Minibinder against a Pseudomonadota VOC family protein: what each replacement does at the interface

The target is a VOC family protein from Pseudomonadota, possibly one domain of a longer chain. The binder is a 73-residue helical minibinder. The structures and the binding outcomes below are all computed estimates, and only experiments could confirm them.

Target sequence: MLHIEHLNLVVNDIPQTLTFYQAAFPHWKVRAEGVSQWSGVDRNWLHFGDDYQYLTFNDNGIEENRDLSGHQVGLAHFAFVTDNLMAIKNRLAKAGFDVHKEGVEHPHRANLYFLDPNGFEVEFVQYFSDIPQQRNSGDE

Starting design: DFIEEVVEMLAAYLTEEQQEYARRQVRRVRDSGEFDDDEVVLFIETLAKVMLKEHPGKLAEFQRQLAEFLARN

The two are predicted to dock like this:
């Protein structure tokens, strides 16, 4: 089965970045970490995930993320499915991350969007049906 | 156990088919190991809102029962 195995992200500061992802995913762990050179720059890198999927953070980032309201080619957001959206919301709020944007009301799913410490937009979606037609209805 | 009491509290307002679905979803969420008991209660509250959408009186009664139960425990 094909699925997304990881995302590789450049960030400003790994400990600061982890405050978001550790709050959202307390079951996830640091799977690996190290220091190595990438394109002439030494940086710390880290894999944060479960046994099957992860995010990679590299702390060689400078400046800010792209303007998410702009039209430059790049990552707009990425999303995770959760069984318990309100738990994710409450965890992130306790860590100091409030909801950035809510999804459109839908009878079979709910969506919330957050900004992580780097300005990456992260979506969480909970579905209330296992039927594909209901899960996917009303997509634009 | 604590979660089973909350599930039975919700089940009292559900049809047999709905009860089976609710018990299955709660078991799945619990067995994932991703959420503590307080978070599983949040899931059950969400499930109640979805399943009792057309019965606001039943939803309100469940919510009152749950609030009382949580205050005792």
């Amino acid at each position: 089965m094909l699925h997304i195995e990881h995302l590789n992200l450049v960030v400003n500061d790994i400990p600061q970045t982890l405050t978001f992802y550790q709050a959202a995913f307390p079951h996830w762990k640091v799977r690996a970490e190290g220091v190595s050179q990438w394109s002439g720059v030494d940086r710390n890198w880290l894999h944060f995930g479960d046994d099957y999927q992860y995010l990679t953070f590299n702390d060689n980032g400078i400046e800010e993320n792209r303007d998410l309201s702009g039209h430059q080619v790049g990552l707009a957001h990425f999303a995770f499915v959760t069984d318990n959206l309100m738990a994710i919301k409450n965890r992130l709020a306790k860590a100091g991350f409030d909801v950035h944007k809510e999804g459109v009301e839908h009878p079979h799913r709910a969506n919330l969007y957050f900004l992580d410490p780097n300005g990456f937009e992260v979506e969480f979606v909970q579905y209330f049906s296992d039927i594909p037609q209901q899960r996917n209805s009303g997509d634009e | 156990d604590f979660i089973e009491e909350v599930v039975e509290m919700l089940a009292a307002y559900l049809t047999e088919e709905q009860q089976e679905y609710a018990r299955r979803q709660v078991r799945r969420v619990r067995d994932s190991g991703e959420f503590d008991d307080d978070e599983v209660v949040l899931f059950i509250e969400t499930l109640a809102k979805v399943m009792l959408k057309e019965h606001p009186g039943k939803l309100a009664e469940f919510q009152r029962q749950l609030a009382e139960f949580l205050a005792r425990n």

In the starting model, the binder sits on the target with helix 2, helix 3 and the loop between them. On helix 2, Arg28 forms a salt bridge with target Asp83. In the loop, Phe35 lies against target Asn84, Ala87 and Arg91, while the backbone of Glu34 hydrogen-bonds to Arg91. On helix 3, Glu39 pairs with Arg91 through its side chain and with Asn84 through its backbone, and also touches Ala87. Further along that helix, Leu42 rests on target Met86, and Thr46 and Val50 both rest on target Phe128. Each variant below is built on the best design so far and compared with it.

1. The variant with p.Gln25Arg (helix 2) and p.Val40Thr (helix 3) is predicted to be neither a better nor a worse binder than the starting design, which stays the best. Gln25 only grazes target Asp130. Arg25 forms a salt bridge with Asp83 and hydrogen-bonds to the backbone of Tyr127. Residue 40 stays at the edge, lightly touching Asn84 in either form. The contacts don't explain why the additions at 25 bring no predicted gain.

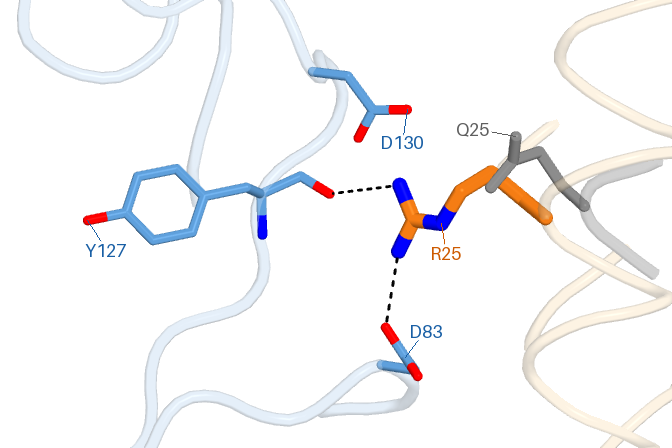
Close-up of p.Gln25Arg with target Asp83, Tyr127 and Asp130; the old side chain is gray, the new one orange and the target's residues blue. The close-ups each come from a single predicted structure, whose polar contacts are dashed; some don't hold up in repeat predictions, and the text doesn't count them.

2. Next come p.Phe35Val in the loop and p.Phe43Tyr on helix 3. Scored together, the verdict is strongly detrimental to predicted binding, so the best design so far is unchanged. Phe35 covers target Asn84, Ala87 and Arg91, whereas Phe43 makes only light contact with Asp83, Asn84 and Gln126. The model finds no reliable placement for the variant, so its new contacts can't be read. Valine is smaller and lacks the aromatic ring, which may leave the Phe35 site poorly filled, but the pair doesn't show which replacement does the harm.

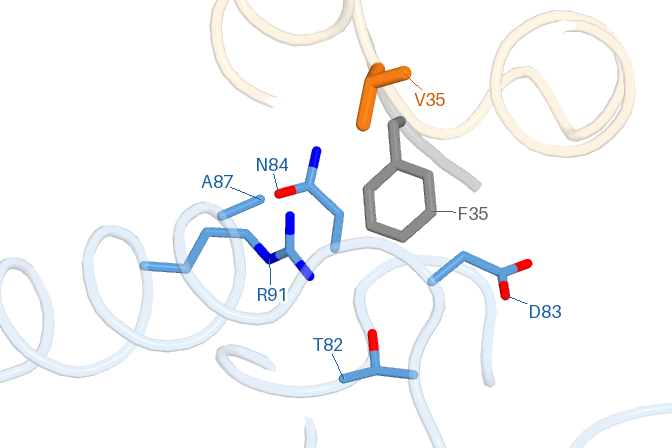
Close-up of p.Phe35Val with target Thr82, Asp83, Asn84, Ala87 and Arg91.

3. Here's what p.Gln25Lys, back on helix 2, is predicted to do to this binder: it leaves affinity about unchanged, and the best design so far stays in place. The light touch of Gln25 on target Asp130 becomes a salt bridge from Lys25, and the neighboring Tyr21 now rests on Ser129. The opposite charges suit each other, but perhaps an exposed salt bridge gains little over the water it replaces.

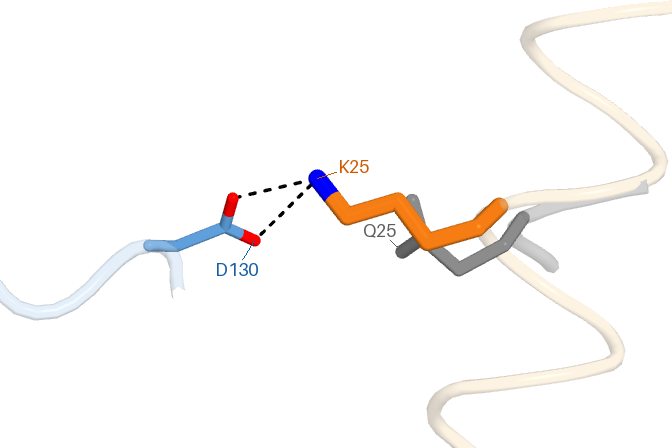
Close-up of p.Gln25Lys with target Asp130.

4. Upon p.Arg28Lys on helix 2, the complex is predicted to form about as readily as before, and the best design so far keeps its arginine. Arg28 has a salt bridge with target Asp83, and Lys28 makes the same one. The likely reason for the tie is that both side chains are long and positively charged, which is what an aspartate partner calls for.

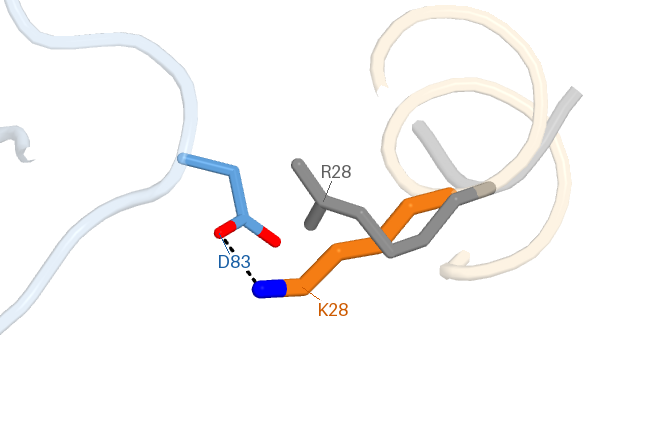
Close-up of p.Arg28Lys with target Asp83.

5. Swap in p.Phe35Gln in the loop and p.Leu42Glu on helix 3 together, and the binder ends up a far weaker one by prediction; the best design so far stands. Phe35 lies on target Asn84, Ala87 and Arg91, and Leu42 lies on Met86. With both replaced, the modelled complex is too uncertain to interpret. Each replacement puts a polar or charged group where a greasy one had been, a plausible cause of the loss, though the two effects can't be separated.

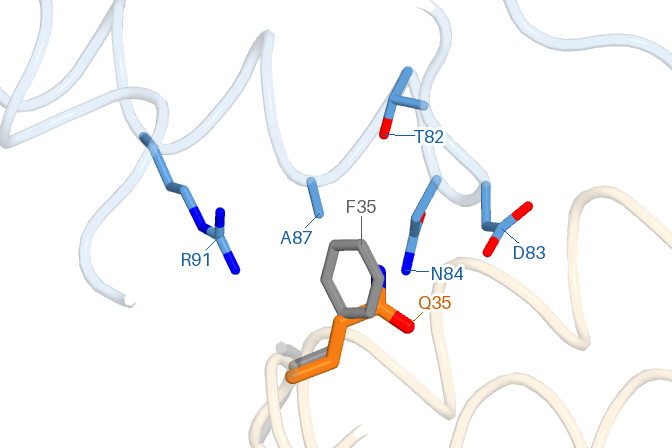
Close-up of p.Phe35Gln, laid onto the earlier design's pose, with target Thr82, Asp83, Asn84, Ala87 and Arg91.

6. If p.Phe43Leu is made on helix 3, the binder is expected to bind the target better, and this variant becomes the best design so far. The direct contacts hardly change: Phe43 and Leu43 both lightly touch target Asp83, Asn84 and Gln126. Elsewhere, the binder's Tyr21 now rests on Phe128. Leucine is smaller but still greasy, so it may simply fit this edge more comfortably, although the contacts alone don't prove it.

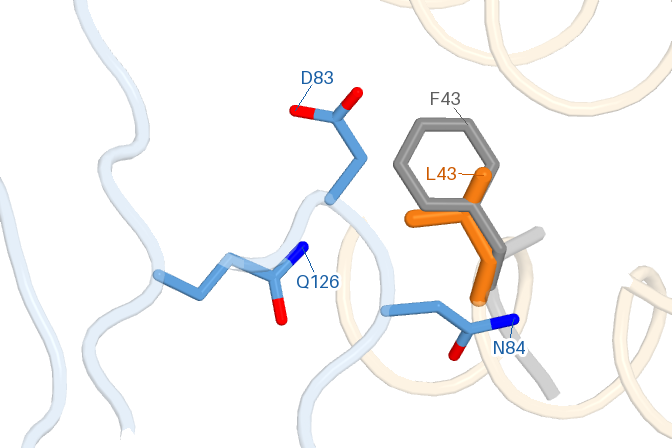
Close-up of p.Phe43Leu with target Asp83, Asn84 and Gln126.

7. The variant with p.Arg28Gln (helix 2) and p.Glu34Asp (loop) looks like a far worse binder than the best design so far, according to the model, and is dropped. Before, Arg28 pairs with target Asp83, while Glu34 touches His27 and hydrogen-bonds to Arg91 through its backbone. Afterwards the binder shifts and neither residue keeps a steady contact. Glutamine has no charge to offer Asp83, which may contribute, but the role of the shorter Asp34 remains unresolved.

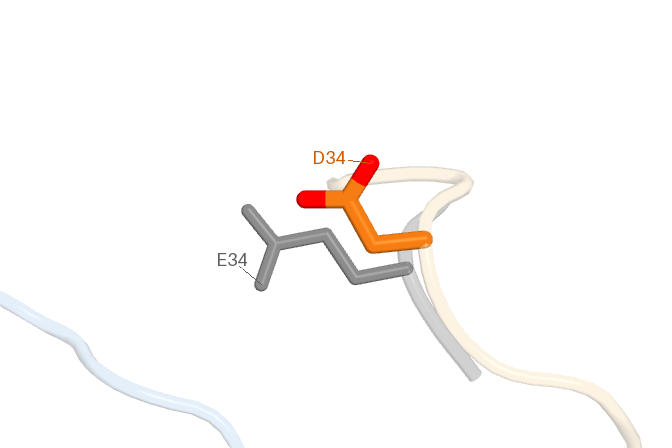
Close-up of p.Glu34Asp, with the old binder laid onto the new pose; no target residue is close enough to be drawn.

8. Scored next is p.Leu43Glu on helix 3; the predicted verdict is strongly detrimental, and Leu43 stays. Leucine touches target Asp83, Asn84 and Gln126 only lightly, and Glu43 actually gains a hydrogen bond to Gln126. Meanwhile, the binder's Arg28 trades its salt bridge with Asp83 for one with Asp130, and Gln25 hydrogen-bonds to the backbone of Asp83. A likely problem is charge: this places a negative side chain close to the negative Asp83.

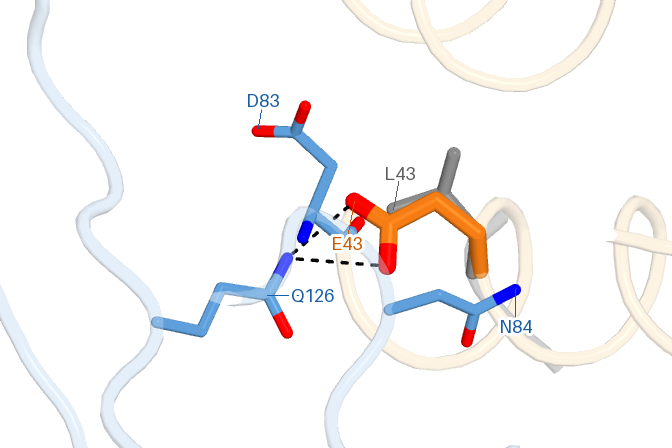
Close-up of p.Leu43Glu with target Asp83, Asn84 and Gln126.

9. Here's what p.Val50Arg, further along helix 3, does to this binder in the prediction: it raises affinity, and the variant becomes the best design so far. Val50 rests on target Phe128. Arg50 keeps that contact and adds hydrogen bonds from its side chain to the backbone of His106 and Pro107, while Leu47 also comes to rest on Phe128. The likely advantage is reach, since arginine is long enough to cover the ring and has a polar end for the loop.

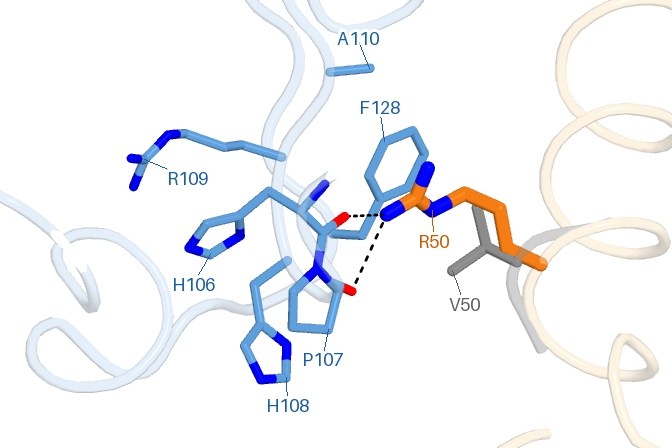
Close-up of p.Val50Arg with target His106, Pro107, His108, Arg109, Ala110 and Phe128.

10. Upon p.Val29Thr on helix 2, the complex is predicted to form about as readily, so the best design so far keeps Val29. The valine lies against target Asp83, and the threonine touches it more lightly. The two side chains are close in size, which probably explains why so little changes.

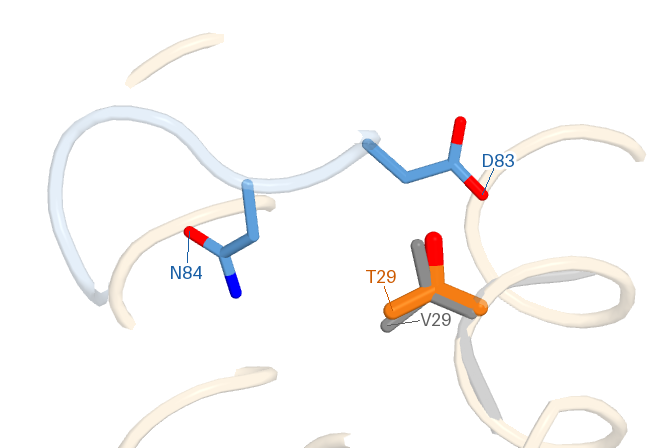
Close-up of p.Val29Thr with target Asp83 and Asn84.

11. Swap in p.Thr46Val on helix 3 and the binder ends up binding much like the best design so far, as modelled; Thr46 is retained. Both residues rest on target Phe128, although Leu42 loses its contact with Ala87. Again the shapes are similar, and a greasier side chain against the phenylalanine seems to bring no clear benefit.

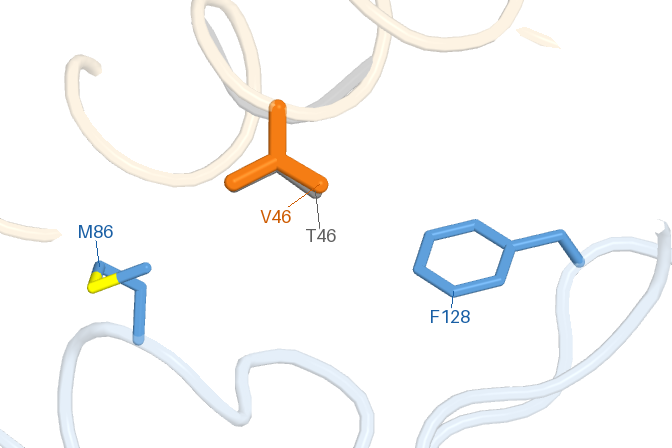
Close-up of p.Thr46Val with target Met86 and Phe128.

12. If p.Glu34Thr in the loop and p.Arg50Ile on helix 3 are made together, the binder is expected to bind the target far worse, and neither is kept. Thr34 holds on to both of the old contacts, touching target His27 and hydrogen-bonding to Arg91 through its backbone. Ile50 still rests on Phe128 but loses the hydrogen bonds to the backbone of His106 and Pro107, and Leu47 comes away from Phe128. Isoleucine has no polar end to replace those bonds, which may account for part of the drop; a contribution from Thr34 can't be excluded.

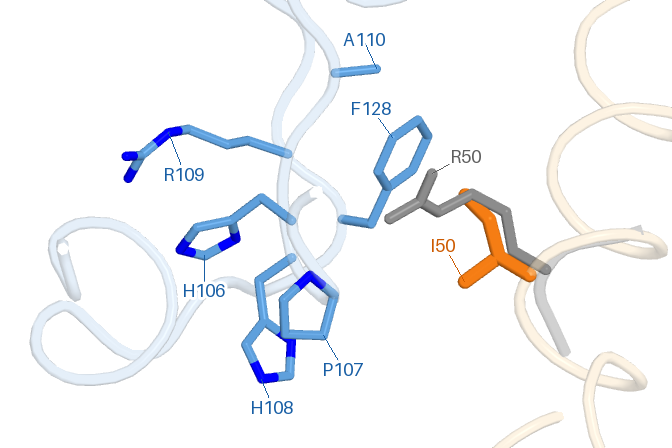
Close-up of p.Arg50Ile with target His106, Pro107, His108, Arg109, Ala110 and Phe128.

13. The variant with p.Arg24Val and p.Gln25Lys, neighbors on helix 2, is predicted to be neither a better nor a worse binder than the best design so far, which is unchanged. Arg24 gives up its salt bridge with target Asp130, and Val24 has no steady contact. Lys25 forms a salt bridge with Asp83, while Tyr21 loses its contacts with Ser129. One positive charge goes and another arrives, so the two changes may offset each other.

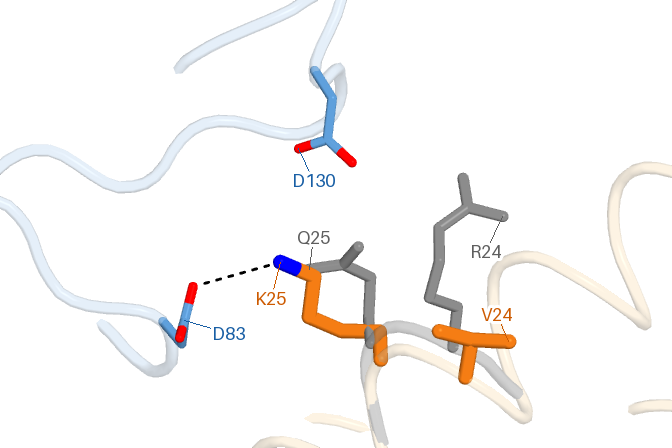
Close-up of p.Arg24Val and p.Gln25Lys with target Asp83 and Asp130.

14. Scored alone, p.Phe35Lys in the loop gets a strongly detrimental verdict in the prediction, and Phe35 stays. The phenylalanine covers target Asn84, Ala87 and Arg91; with lysine there, the model offers no dependable pose. Lysine swaps a greasy ring for a positive charge near the positive Arg91, a reasonable explanation for the loss.

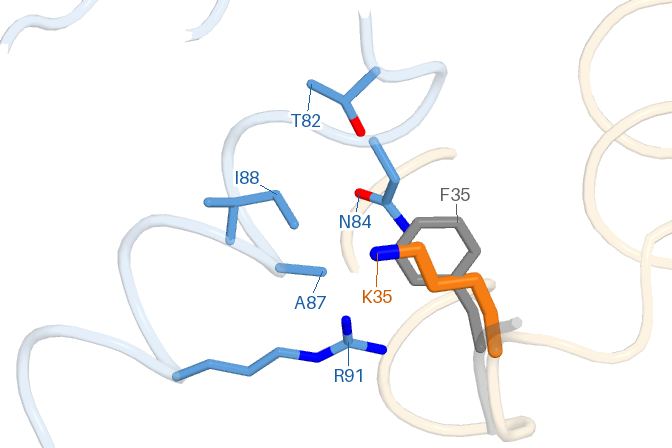
Close-up of p.Phe35Lys, laid onto the earlier design's pose, with target Thr82, Asn84, Ala87, Ile88 and Arg91.

15. Here's what p.Gln25Val (helix 2) and p.Val40Thr (helix 3) do to this binder together: they raise its predicted affinity, and the pair is carried forward in the new best design so far. Gln25 merely brushes target Asp130, whereas Val25 lies against Asp83. Residue 40 still only grazes Asn84. Tyr21 loses a hydrogen bond to the backbone of Phe128, and Leu42 loses its contact with Ala87. The contacts don't clearly account for the gain, and neither replacement can claim it alone.

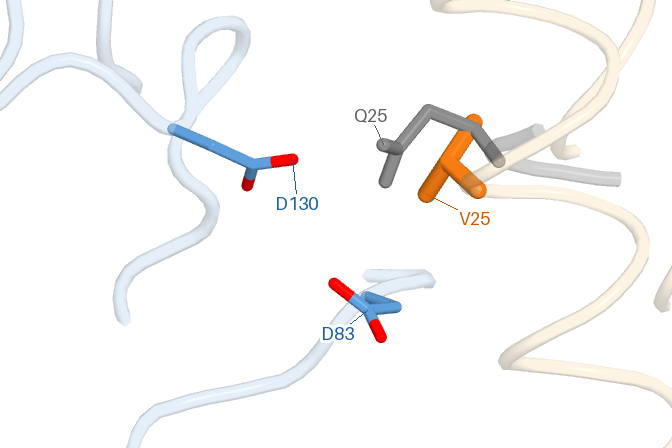
Close-up of p.Gln25Val with target Asp83 and Asp130.

16. Upon p.Arg24Val (helix 2) and p.Glu39Ala (helix 3), the complex is predicted to form far less readily, so both original residues remain. Arg24 pairs with target Asp130. Glu39 pairs with Arg91, touches Ala87 and hydrogen-bonds to Asn84 through its backbone. The variant gives no trustworthy pose. Both replacements remove a charge that has an opposite partner on the target, which may be the cause, but their shares are unknown.

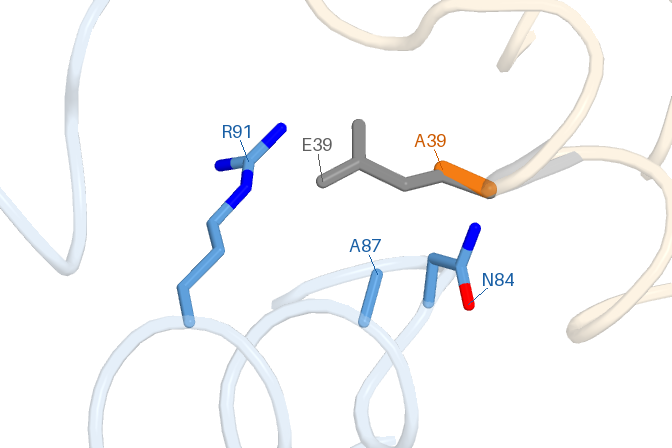
Close-up of p.Glu39Ala, laid onto the earlier design's pose, with target Asn84, Ala87 and Arg91.

17. Swap in p.Arg50Gly on helix 3 and the binder ends up a far weaker one, by prediction; Arg50 stays. Its hydrogen bonds to the backbone of His106 and Pro107 vanish, leaving a faint touch on Pro107 and Phe128. Leu43 and Met51 pick up contacts with Asn84 and Phe128, but Tyr21 loses its hydrogen bond to the backbone of Ser129, and Arg28 its salt bridge with Asp130. Glycine has no side chain with which to reach the target, the simplest explanation.

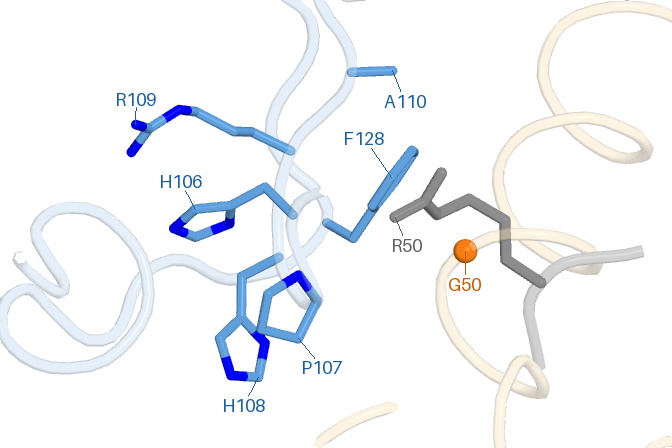
Close-up of p.Arg50Gly with target His106, Pro107, His108, Arg109, Ala110 and Phe128.

The overall best is therefore the variant from paragraph 15, which carries p.Gln25Val, p.Val40Thr, p.Phe43Leu and p.Val50Arg. It is predicted to bind far better than the starting design.

Final design: DFIEEVVEMLAAYLTEEQQEYARRVVRRVRDSGEFDDDETVLLIETLAKRMLKEHPGKLAEFQRQLAEFLARN

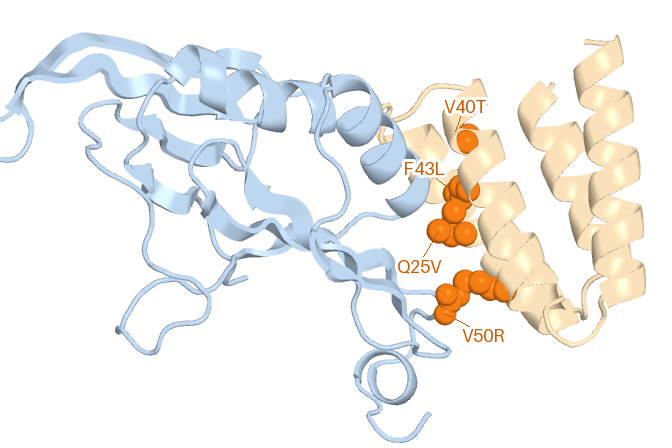
The whole final complex, with the target pale blue, the binder pale orange and the side chains that differ from the start shown as orange spheres.

What does this target want from a binder? The predictions favor the following.

Keep a phenylalanine at 35, against target Asn84, Ala87, Ile88 and Arg91. Lysine alone is predicted to be far worse there, and valine and glutamine appear only in pairs that also do badly.

At 50, favor a long side chain with a polar end. Arginine covers Phe128 and reaches the backbone of His106 and Pro107; glycine fares far worse, as does isoleucine when paired with p.Glu34Thr.

At 43, choose a modest greasy residue: leucine is preferred to phenylalanine, and glutamate, near Asp83, is best avoided. Greasy contacts also suit 42 and 47, facing Met86 and Phe128, though 42 is tested only within a pair. Position 46 accepts threonine or valine.

Put positive charge opposite Asp83 and Asp130. At 28, arginine and lysine look equivalent, while glutamine is tested only in a failing pair. Arg24 appears dispensable when Lys25 accompanies its loss, but that leaves its own value open. Position 25 tolerates several side chains; valine is in the best design, though its benefit is not separated from that of Thr40. Position 29 takes valine or threonine.

Finally, be cautious with Glu39, which faces Arg91, and with Glu34, whose backbone bonds to the same residue. Several pairs that alter them do badly, but no variant tests either one alone.